# Tuning a nanobody against a peptidase S24 and S26 domain protein

The surface this nanobody covers is a patch of hydrophobic strands, bordered by charged loops and a little helix. It belongs to a peptidase S24 and S26 domain protein from Methylophilaceae, of which the sequence here may be a single domain.

Target: MNTFHQPAHPKILEVPTLNPLALPRPIYSGKVRAGQSRFPSPAQDYEQAELDLNKRLVRNPPATFFFTVSGDSMIGAGIFEGSTLVVDRSIKAKSTSIVVAMVEGELMVKRLYKRGAVVKLLSDNPAYAPITLTEGQELIIWGVVTYVINAAA

Starting nanobody: QVQLQESGGGLVQAGGSLRLSCAASRSLFFFSSTNWYRQPPGMQRELVATIRFDGSTNYADSVKGRFTISRDRARNTVYLQMNSLKPEDTGVYYCNAGNDKLEDDSTYEYWGQGTQVTVSS

Numbering runs sequentially along each chain, with no antibody scheme. All structures and outcomes here come from a prediction model, and real binding may differ.

At the start, the binder's CDR1 loop lays phenylalanines against target F65, M102, I140 and W142. CDR2 meets target A63 and R89, while CDR3 runs past target I141 toward K92 and K114. Each trial alters the reference, meaning the best design so far, and its swaps carry forward only if the variant becomes the new reference.

## Trial 1: Y to L at position 110

My guess from the prediction is that leucine here weakens binding. The binder's Y110, in CDR3, only grazes target E138, L139 and I140, yet the variant cannot be placed reliably. Those light contacts do little to explain the loss.

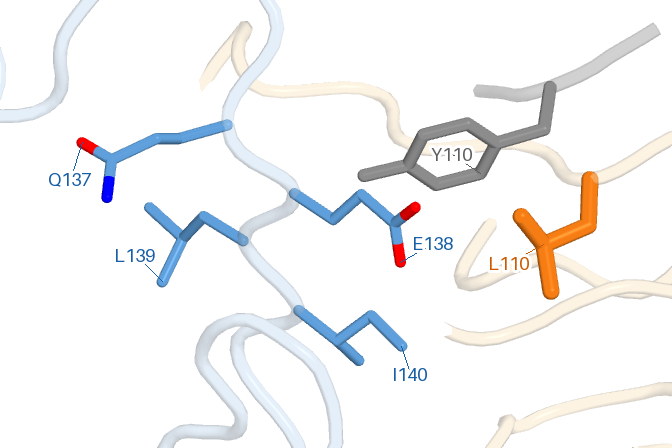
Y to L at position 110 near target E138, L139 and I140, with the old side chain gray, the new one orange and target residues blue. The close-ups each come from a single predicted structure, whose polar contacts are dashed; the discussion ignores those that don't recur across predictions.

## Trial 2: S to L at position 32, Y to H at position 110

Were the binder to take on L32 and H110, the predicted result would be a loss of binding. Its S32, in CDR1, only brushes target R89. A bulkier residue there or a smaller, more polar ring at 110 could be responsible, but the modelled complex is too uncertain to say.

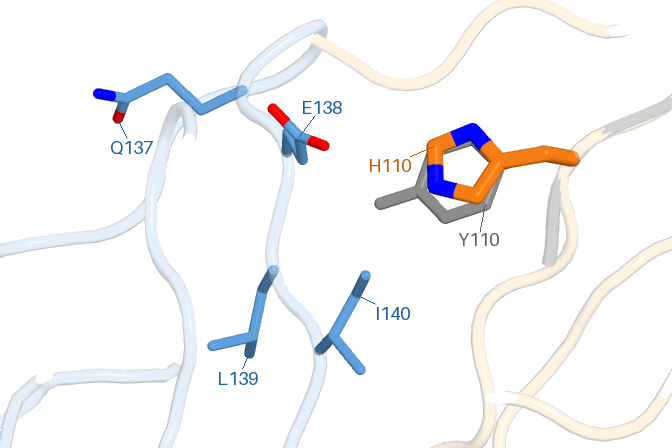
Y to H at position 110, laid onto the earlier design's pose, near target E138, L139 and I140.

## Trial 3: F to I at position 29, D to Y at position 104

After the swaps to I29 and Y104, the predicted affinity is lower. In the reference, binder F29 rests on target F65 and W142, and binder D104 forms a salt bridge with target K114. The variant, which finds no clear placement, gives up both an aromatic ring and a paired charge. Either could matter.

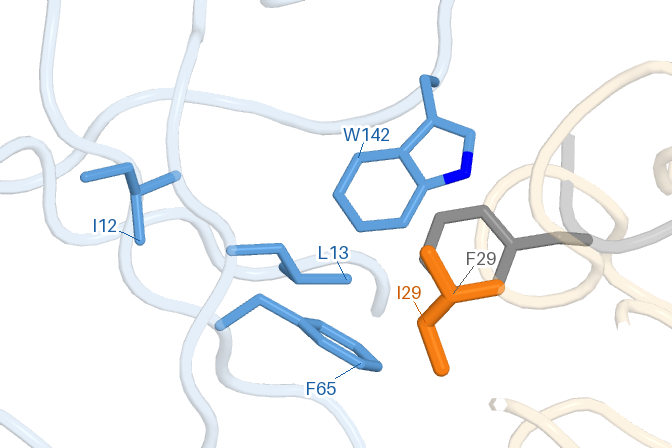
F to I at position 29, with target L13, F65 and W142.

## Trial 4: D to Y at position 100, L to W at position 102, Y to W at position 108

I expect Y100, W102 and W108 together to weaken binding. In the reference CDR3, D100 skims target K92, L102 lies against target K114 and I141, and Y108 leans on target L139. All three side chains grow, so crowding may be why no dependable complex emerges.

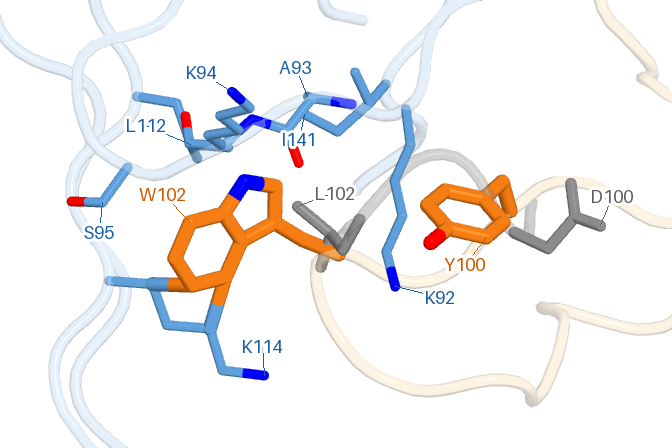
L to W at position 102 and D to Y at position 100, with target K92, K114 and I141.

## Trial 5: K to M at position 101, Y to F at position 110

Were the binder to take on M101 and F110, the predicted result would be an improvement in binding. Binder K101 hydrogen-bonds to the backbone of target R89, but also brings its positive charge close to that arginine. Methionine gives up the bond and the likely repulsion, keeps the packing on target R89 and I141, and reaches W142. Meanwhile, binder F110 settles against target E138 and I140. Either swap may contribute, and both enter the reference.

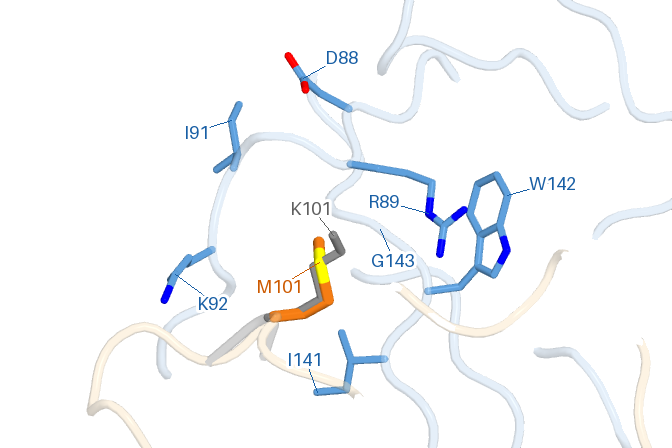
K to M at position 101, with target R89, I141 and W142.

## Trial 6: F to T at position 31, F to V at position 110

After the swaps to T31 and V110, the predicted affinity is much lower, with no trustworthy placement. Binder F31 and F110 both touch target I140 in the reference. Small branched side chains probably cannot cover that isoleucine as the rings do, though their separate costs are unknown.

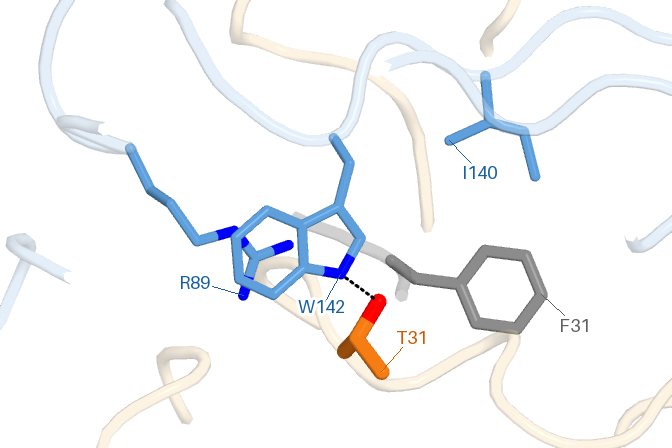
F to T at position 31, with target R89, I140 and W142.

## Trial 7: F to Y at position 30, F to Q at position 53, Y to R at position 108

My guess from the model is that Y30, Q53 and R108 together weaken binding. The reference sets binder F30 against target M102, L107 and W142, binder F53 against target A63 and R89, and binder Y108 against target L139. Each swap adds polarity at a largely hydrophobic contact, but the variant's position is too uncertain to single one out.

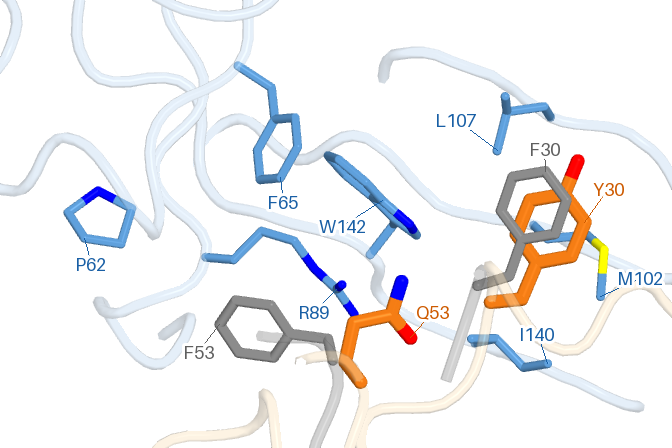
F to Y at position 30 and F to Q at position 53, with target F65, R89, M102 and W142.

## Trial 8: M to L at position 101, S to W at position 106

Were the binder to take on L101 and W106, a loss of binding would be expected. Branched leucine may fit among target R89, I141 and W142 less well than flexible methionine. Alternatively, tryptophan may be too large where binder S106 grazes target K114. No convincing complex is available to decide.

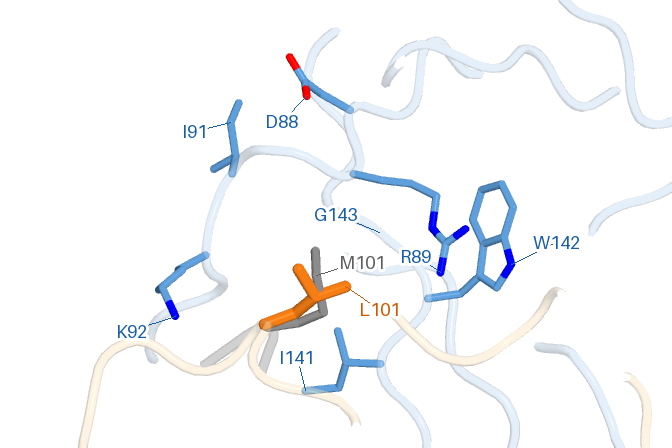
M to L at position 101, with target R89, I141 and W142.

## Trial 9: F to E at position 31, N to W at position 99, Y to T at position 108

After the swaps to E31, W99 and T108, the computed affinity is far lower, and the placement is unresolved. The binder loses the rings that cover target I140 and L139. It also replaces N99, which hydrogen-bonds to the backbone of target I141, with a much larger residue. All three swaps disturb contacts along the same strand.

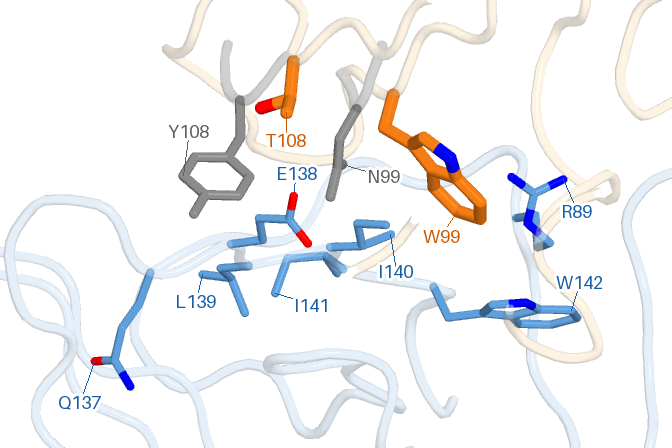
N to W at position 99 and Y to T at position 108, with target L139, I140 and I141.

## Trial 10: F to N at position 30

I expect asparagine here to strengthen binding. Binder N30 lets go of target L107 but still touches M102 and W142, and it adds a hydrogen bond to W142 and a backbone hydrogen bond to R89. Nearby, binder R26 loses target M102, while binder F29 loses target L13 and its backbone bond to W142. The new bonds apparently outweigh these losses, and N30 joins the reference.

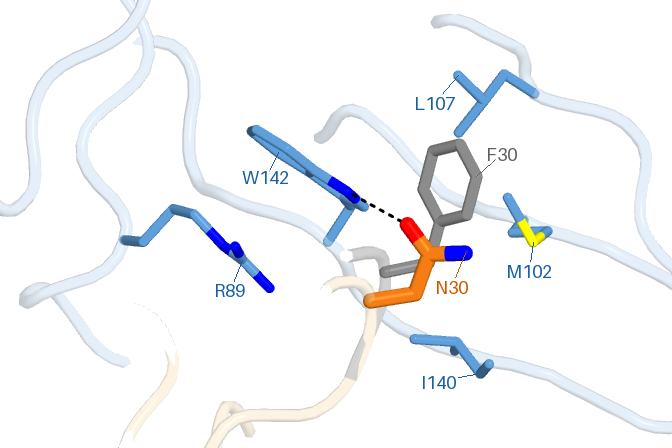
F to N at position 30, with target R89, M102, L107 and W142.

## Trial 11: N to D at position 99, L to V at position 102, D to E at position 104

Were the binder to take on D99, V102 and E104, the predicted result would be a large loss of binding. The swaps look mild, yet no credible complex appears. In the reference, binder N99 bonds to the backbone of target I141, while binder L102 and D104 both hold target K114. Shortening one of that pair and lengthening the other might spoil the fit.

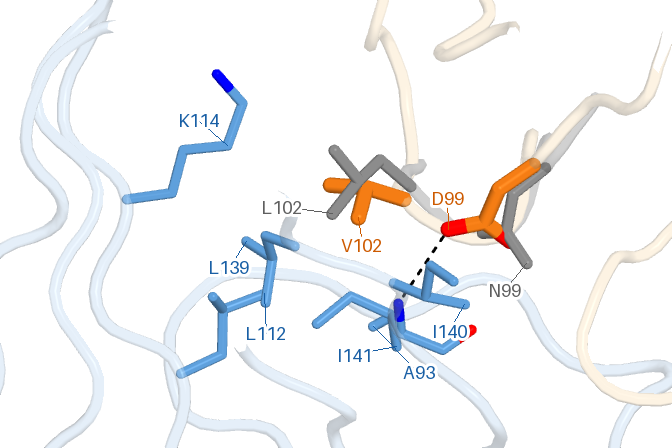
L to V at position 102 and N to D at position 99, with target K114, I140 and I141.

## Trial 12: L to D at position 102

After this lone swap to D102, the predicted affinity is far lower, and the model cannot place the binder securely. An acid beside target K114 sounds attractive, but much of a lysine side chain is hydrocarbon. Leucine probably suits that stalk, while binder D104 already pairs with the charged tip.

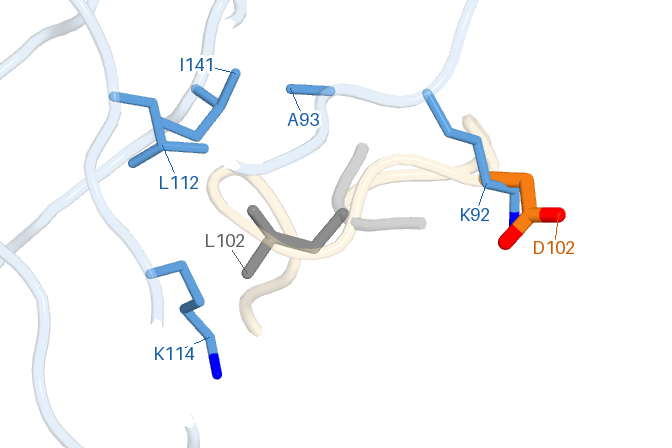
L to D at position 102, laid onto the earlier design's pose, near target K114 and I141.

## Trial 13: R to Y at position 26, G to A at position 98, N to D at position 99

My guess from the prediction is that Y26, A98 and D99 together strengthen binding. Binder position 26 trades a salt bridge with target E138 for packing on target M102, E104 and G105, plus a hydrogen bond to the G105 backbone. Binder D99 keeps the bond to target I141 and adds packing on I140 and I141, while binder A98 makes no lasting contact. The credit cannot be divided, and all three enter the reference.

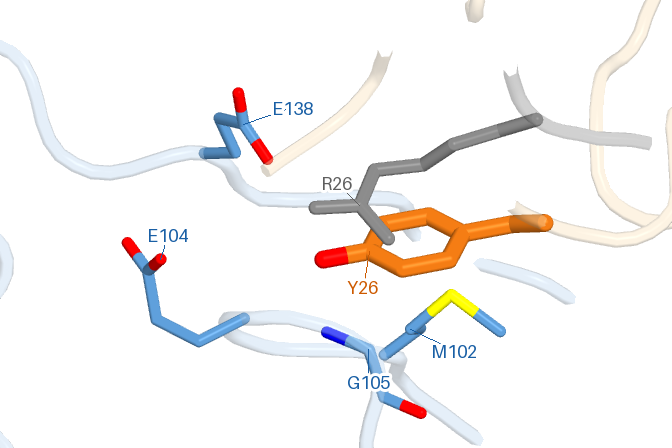
R to Y at position 26, with target M102, E104, G105 and E138.

## Trial 14: D to N at position 99, S to T at position 106

Were the binder to take on N99 and T106, an improvement in binding would be expected. Binder T106 hydrogen-bonds to target K114, which serine only brushes. Binder N99 loses packing on target I141 but keeps the bond to its backbone. The new lysine contact is a plausible cause, though it is not isolated. Both swaps carry forward.

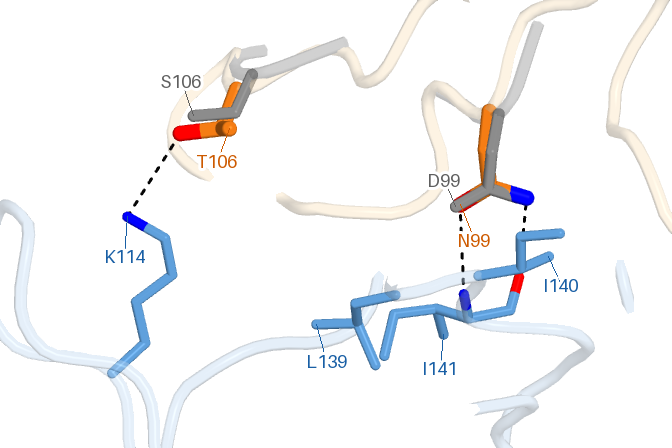
D to N at position 99 and S to T at position 106, with target K114, I140 and I141.

## Trial 15: N to D at position 58, N to D at position 99

After the swaps to D58 and D99, the predicted affinity is about the same. Binder position 58, in CDR2, stays clear of the target, and binder D99 regains packing on target I141. Both N and D bond to that residue's backbone, which may make them nearly interchangeable. The reference stays as it is.

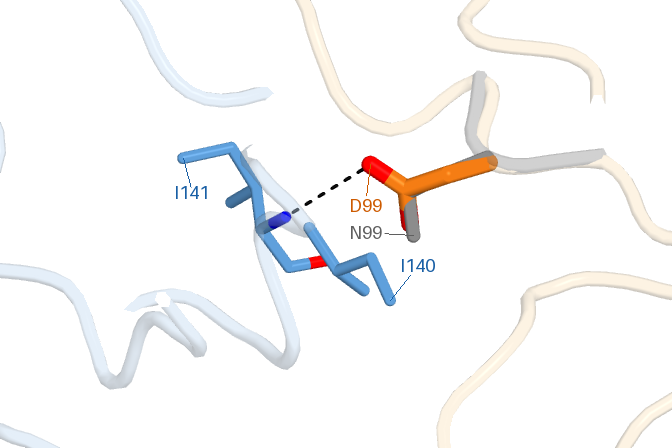
N to D at position 99, with target I140 and I141.

## Trial 16: N to D at position 99, T to V at position 107, F to W at position 110

I expect D99, V107 and W110 together to strengthen binding. Binder F110 now touches only target E138, whereas tryptophan hydrogen-bonds to it and also reaches target I140. Binder D99 again adds packing on target I141, and binder V107 has no persistent contact. Tryptophan's broad ring and NH donor offer a plausible explanation, but it is not tested alone. All three join the reference.

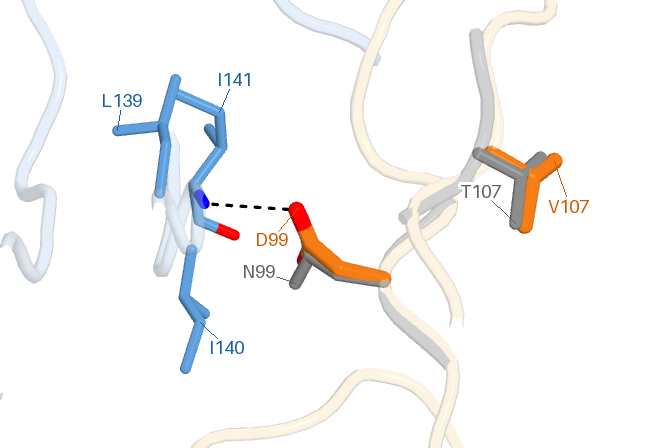
N to D at position 99 and T to V at position 107, with target L139, I140 and I141.

## Trial 17: F to D at position 53

Were the binder to take on D53, the predicted result would be a large loss of binding. Binder F53 nestles against target A63, F65 and R89, and the variant has no reliable placement. Any attraction to the arginine seems a poor substitute for the ring's packing.

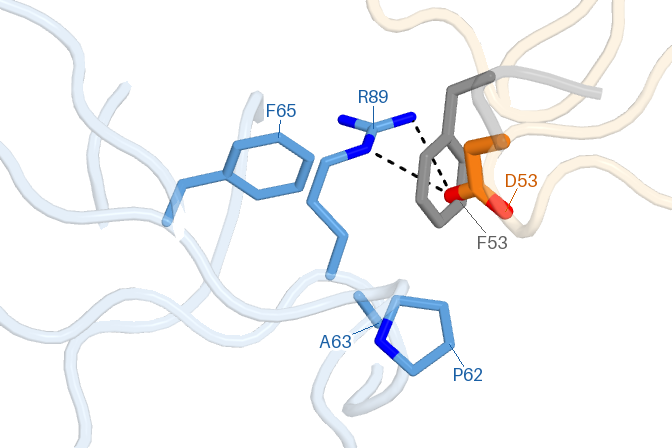
F to D at position 53, with target A63, F65 and R89.

## What this target wants from a binder

The best design overall comes from trial 16. It carries Y26, N30, A98, D99, M101, T106, V107 and W110, its interface is modelled with confidence, and its predicted binding is far better than the starting nanobody's.

Final nanobody: QVQLQESGGGLVQAGGSLRLSCAASYSLFNFSSTNWYRQPPGMQRELVATIRFDGSTNYADSVKGRFTISRDRARNTVYLQMNSLKPEDTGVYYCNAADDMLEDDTVYEWWGQGTQVTVSS

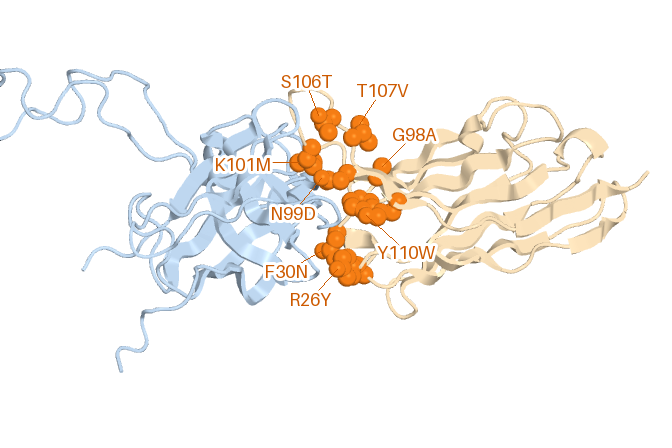
The final complex, with the target pale blue, the binder pale orange and side chains that differ from the start as orange spheres.

The predictions favor aromatic cover for the target's hydrophobic strands: binder F29 on target F65 and W142, binder F31 on target I140, binder F53 on target A63 and F65, and binder Y108 on target L139. They also favor side chains that both pack and hydrogen-bond: binder Y26 at target G105, binder N30 at target W142, and binder W110 at target E138 and I140.

In CDR3, the favored designs use N or D at 99 to meet the backbone of target I141, and uncharged, flexible M101 beside target R89. Around target K114, binder L102 supplies packing, D104 a negative charge and T106 a hydrogen bond.

The predictions argue most clearly against aspartate at binder positions 53 and 102, despite the positive target residues nearby, and against trading the ring at 110 for leucine. Stripping the rings from 29, 31 or 108, or crowding the middle of CDR3, also looks unfavorable, though that evidence comes only from combined swaps.